The target is the purine-binding chemotaxis protein CheW from Oryzihumus.

Target sequence: MNGTRQLSSFTVDDGLFGLDVEHVQEVIRTPRITPVPLAPPAVLGLANLRGQVVTVLDLRTRLGLEPRPGPGAVTVVVRHEGEVVGLVADAPGDVFEVDEDQQDPPPEALTGPPADLISGTCRLPDRLLLVLDVEQAVRVTAPA

Starting nanobody, numbered sequentially: EVQLVESGGGLVQAGGSLRLSCVASGIISAYGMMAWYRQPPGNERDWVATIIGGLTWYADSVKGRFTVSRDNAKNTLYLQMNSLEPEDTATYYCWDDERQIWGQGTLVTVSS

Every structure and effect we discuss comes from a computational prediction, not a measurement.

## Step 1: L55W

We begin in the binder's CDR2 with L55W, and predicted binding is far weaker. The leucine rests against target G15, F17 and L65, whereas the tryptophan variant cannot be placed reliably. The double ring is probably too bulky here, and the starting design remains the incumbent.

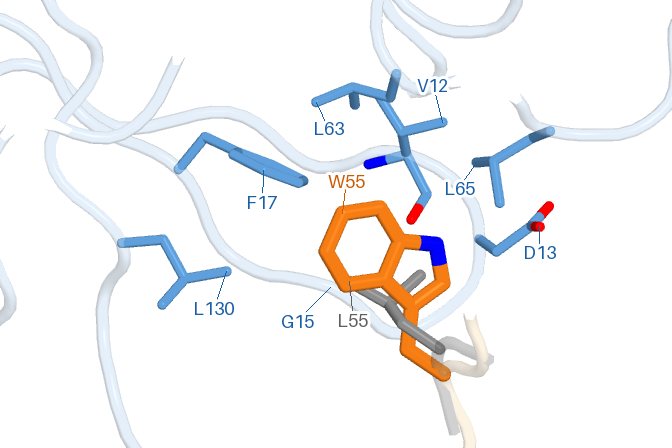
L55W, with the old side chain in gray, the new in orange, and target residues including F17 and L65 in blue. The close-ups each come from a single predicted structure, whose polar contacts are dashed; the text follows the consensus of the predictions, so the two can differ.

## Step 2: Y31H+T50I

Next, Y31H+T50I, spanning CDR1 and CDR2, ranks about level with the incumbent. Histidine keeps the tyrosine's contacts with target D126 and R127. Isoleucine trades a hydrogen bond to the backbone of target A109 for packing against A109 and L110. We keep neither mutation.

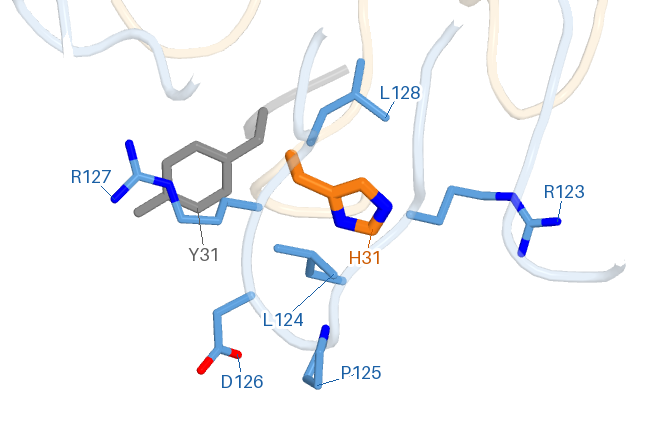
Y31H beside target D126 and R127.

## Step 3: L55F

With L55F, the modelled interaction gets weaker. The ring leaves target G15 and reaches L63 and P114. Despite gains elsewhere, binder W57 loses target L65 and its hydrogen bond to the L63 backbone, suggesting that an aromatic at 55 crowds its neighbour. Leucine stays.

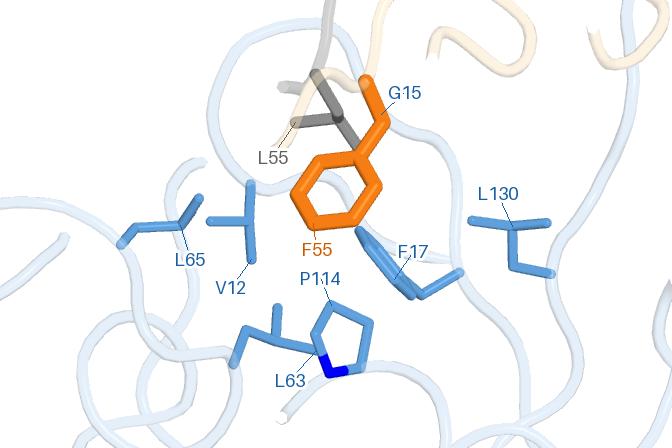
L55F among target F17, L63, L65 and P114.

## Step 4: Y31L+I52L

Y31L+I52L gives a better predicted binder and becomes the incumbent. Binder position 31 shifts from target D126 and R127 to R127 and L128. In CDR2, I52 only grazes the target, while L52 settles against its P107, L110, L128 and L130.

Binder D97 also gains contacts, as Y37, W47 and T50 lose theirs. Better filling of a hydrophobic patch may explain the gain, but we cannot credit either mutation alone.

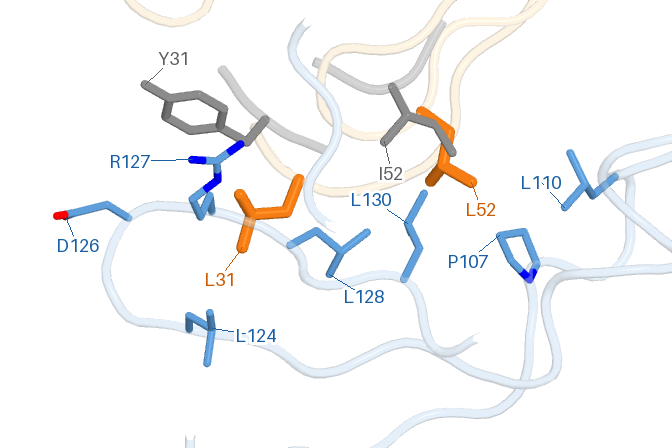
Y31L+I52L with target P107, L110, R127, L128 and L130.

## Step 5: M33F

In CDR1, M33F ranks lower, so methionine stays. Both side chains touch target P107, A109 and L110, and the contacts do not explain the drop.

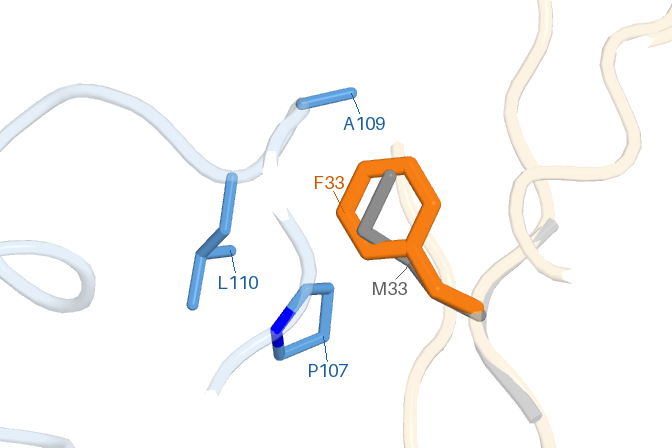
M33F beside target P107, A109 and L110.

## Step 6: L55V

L55V is predicted to stabilize the complex, and we carry it forward. Valine gives up target G15 but holds on to F17 and L65. The shorter side chain may fit this hydrophobic spot more comfortably, at least in this design.

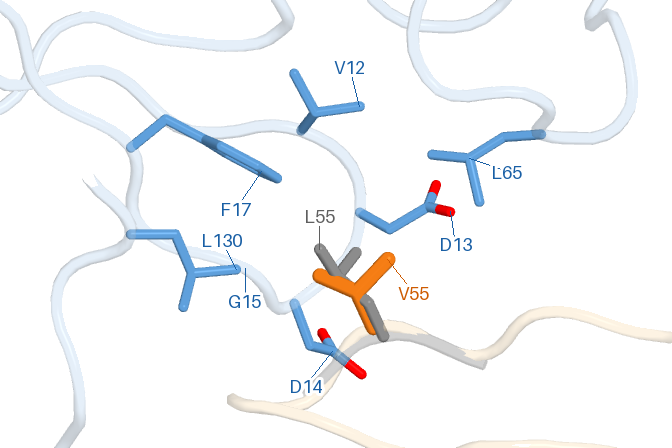
L55V near target G15, F17 and L65.

## Step 7: G53D

Predicted binding is weaker with G53D, in CDR2. Glycine hardly reaches the target, while aspartate forms a salt bridge with target R127 and a hydrogen bond to the L128 backbone. Binder V55, however, loses target F17. Perhaps the new bonds fail to repay the cost of stripping water from a charge. We keep glycine.

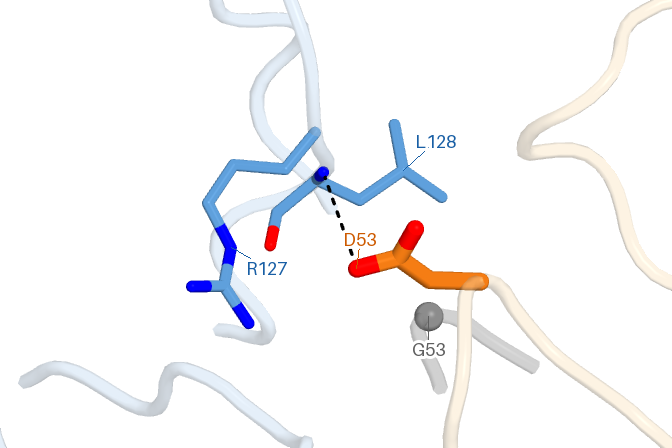
G53D with target R127 and L128.

## Step 8: G54D

One residue along, G54D leaves the modelled interaction about the same and is set aside. Where glycine skims target D14 and G15, aspartate lies against D14 and pairs with target R127. Repulsion from the acid may offset attraction to the arginine.

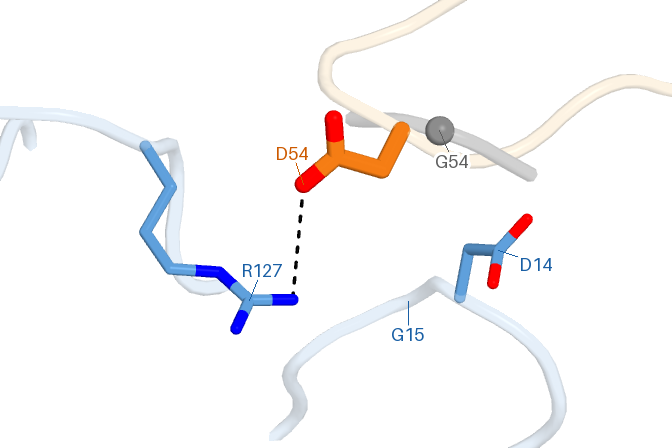
G54D near target D14, G15 and R127.

## Step 9: T50F

The modelled interaction gets stronger with T50F, which joins the incumbent. By now the threonine has no consistent partner. Phenylalanine reaches target L110 and P114, and the binder's framework W47 regains target T111. The likely benefit is that an idle position now covers nonpolar surface.

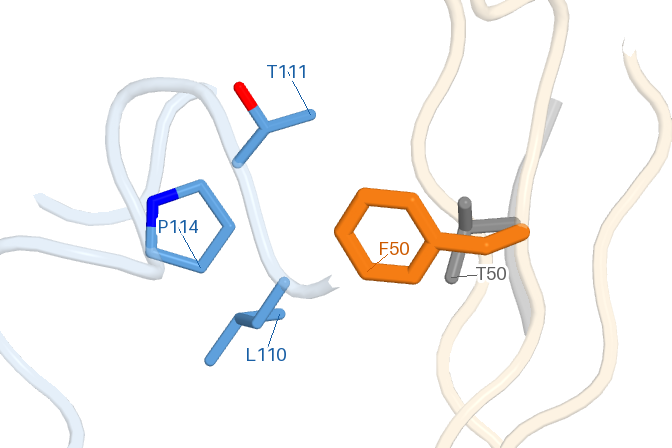
T50F with target L110, T111 and P114.

## Step 10: M33F

We try M33F on this newer incumbent, and the ranking is essentially unchanged. Either residue meets target P107, A109 and L110, so the earlier penalty seems to depend on the surrounding design. Methionine stays.

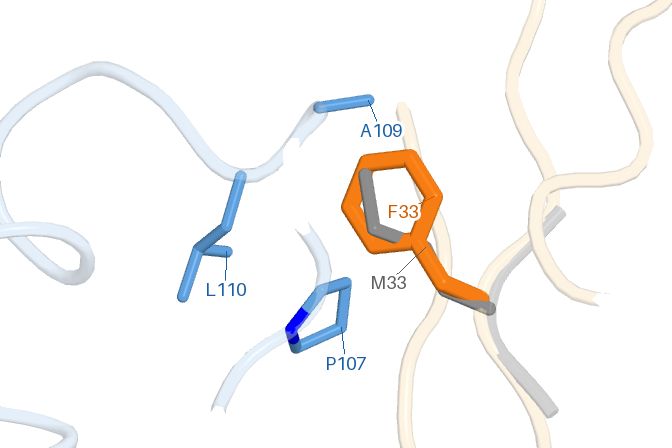
M33F alongside target P107, A109 and L110.

## Step 11: V55L

V55L restores the original leucine and gives a comparable predicted binder. Contact with target G15 returns, alongside F17 and L65. We retain valine, although its earlier advantage is not evident with binder F50 present.

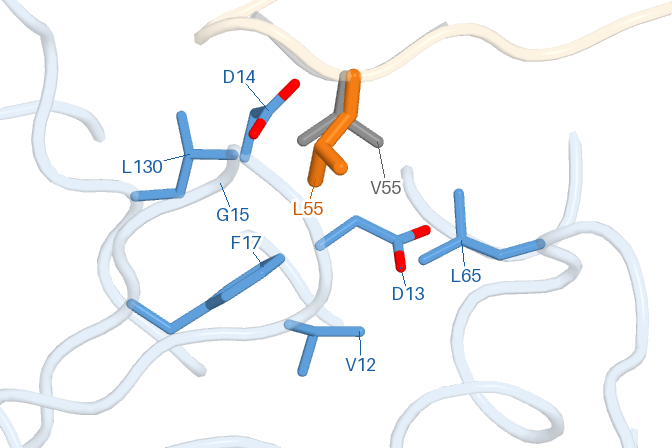
V55L beside target G15, F17 and L65.

## Step 12: L31E+W57L

L31E+W57L, in CDR1 and CDR2, ranks far lower and is dropped. In the incumbent, L31 touches target R127, while W57 lies against target L65 and P114 and hydrogen-bonds to the L63 backbone. The variant has no trustworthy placement. Losing the tryptophan is a plausible cause, but this step cannot separate the two mutations.

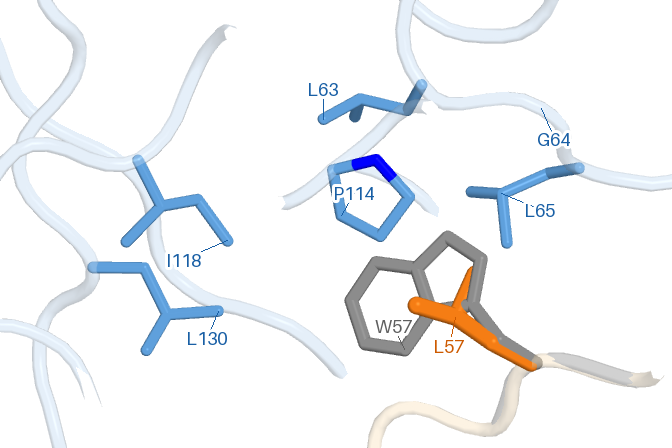
W57L near target L63, L65 and P114, with the variant laid onto the earlier design's pose.

## Step 13: D97T

In CDR3, D97T is predicted to destabilize the complex greatly, so aspartate stays. It sits against target P107, whereas threonine only brushes P107 and A109, and binder W47 loses target T111. These modest changes do not fully explain so large a drop.

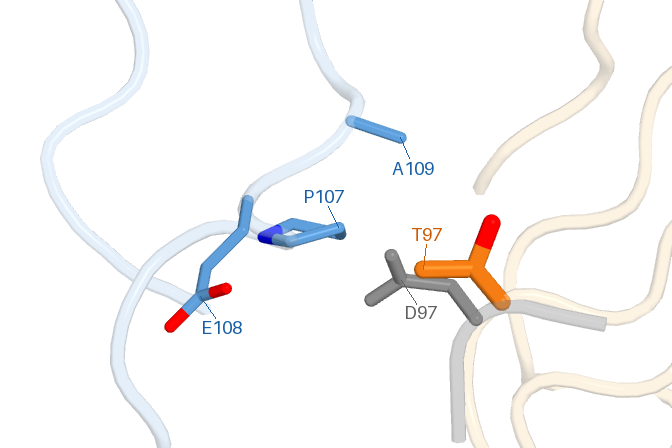
D97T with target P107, E108 and A109.

## Step 14: F50L

Predicted binding holds steady with F50L. Leucine keeps target L110 and exchanges P114 for T111, while binder W47 and W57 both pick up target P113. An aromatic ring therefore seems optional here, though the incumbent keeps it.

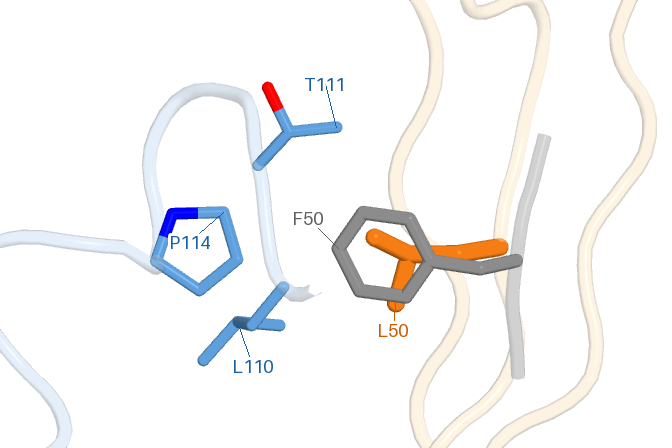
F50L beside target L110, T111 and P114.

## Step 15: W57Y

W57Y makes a much poorer predicted binder, and we keep tryptophan. Tyrosine touches target G64, G112, P113 and P114, but loses L65 and the hydrogen bond to the L63 backbone. Being aromatic is apparently not enough: the indole probably supplies both the shape and a well-placed hydrogen-bond donor.

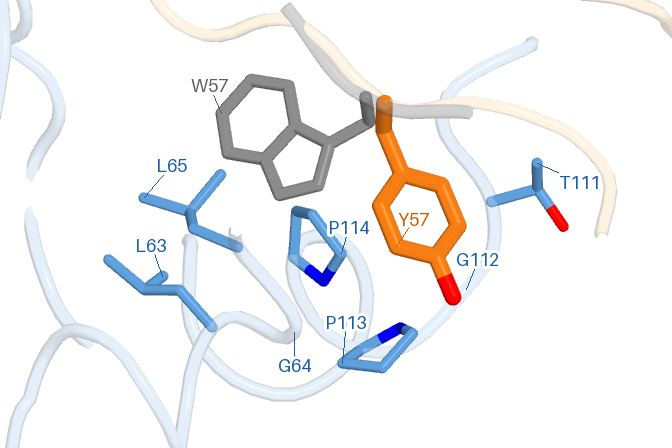
W57Y among target L63, G64, L65, P113 and P114.

## Step 16: V55N

V55N ranks about even with the incumbent and is not adopted. Asparagine preserves the contacts with target F17 and L65 and adds a hydrogen bond to the V12 backbone. Taken with the other variants at 55, this suggests that avoiding bulk matters more than being strictly hydrophobic.

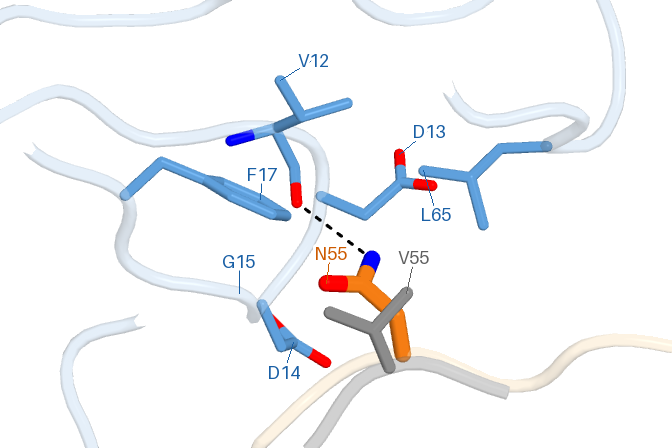
V55N near target V12, F17 and L65.

## Step 17: G53D

On the present incumbent, G53D makes little difference to predicted binding. Aspartate again replaces glycine's faint contacts with a salt bridge to target R127 and a hydrogen bond to the L128 backbone, and binder V55 again loses target F17. The effects may roughly cancel, and glycine stays.

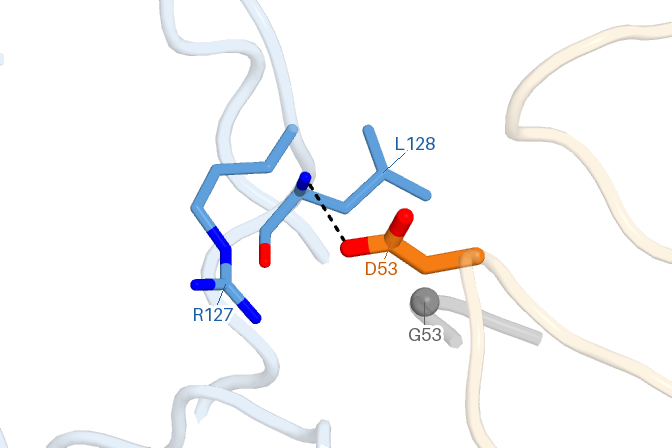
G53D beside target R127 and L128.

## The resulting design

The best design carries Y31L+T50F+I52L+L55V. It ranks far higher than the start, and its interface is predicted with confidence.

Final sequence: EVQLVESGGGLVQAGGSLRLSCVASGIISALGMMAWYRQPPGNERDWVAFILGGVTWYADSVKGRFTVSRDNAKNTLYLQMNSLEPEDTATYYCWDDERQIWGQGTLVTVSS

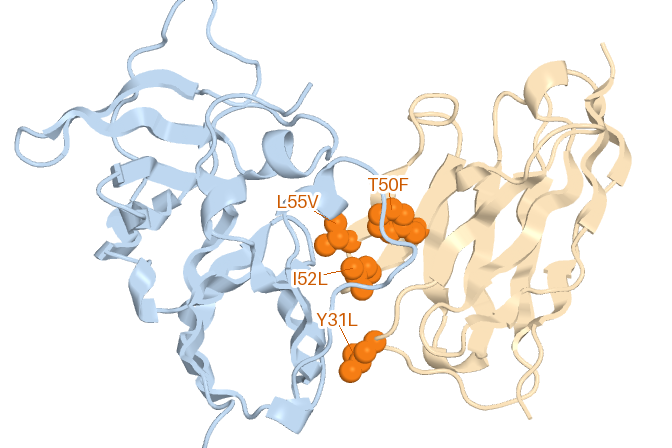
The whole final complex, with the target pale blue, the binder pale orange, and side chains that differ from the start as orange spheres.

So what does CheW want from a binder? The predictions favor largely hydrophobic coverage of its F17, L65, P107, L110, P114 and L130. On the binder, single mutations make the strongest case for keeping tryptophan at 57, with its hydrogen bond to the target L63 backbone, and aspartate at 97, against target P107.

At binder position 50 they favor phenylalanine or leucine; isoleucine, tried only in an early pair, brings no gain. Leucines at 31 and 52 are favored as a pair, methionine suffices at 33, and framework W47 adds contact with target T111. Binder position 55 suits a compact residue such as valine, with leucine and asparagine comparable in the final background.

The predictions argue against aromatic bulk at 55, tyrosine at 57 and threonine at 97. They also give no reason to replace the glycines at 53 and 54 with aspartate: each mutation makes a salt bridge to target R127, yet neither strengthens predicted binding.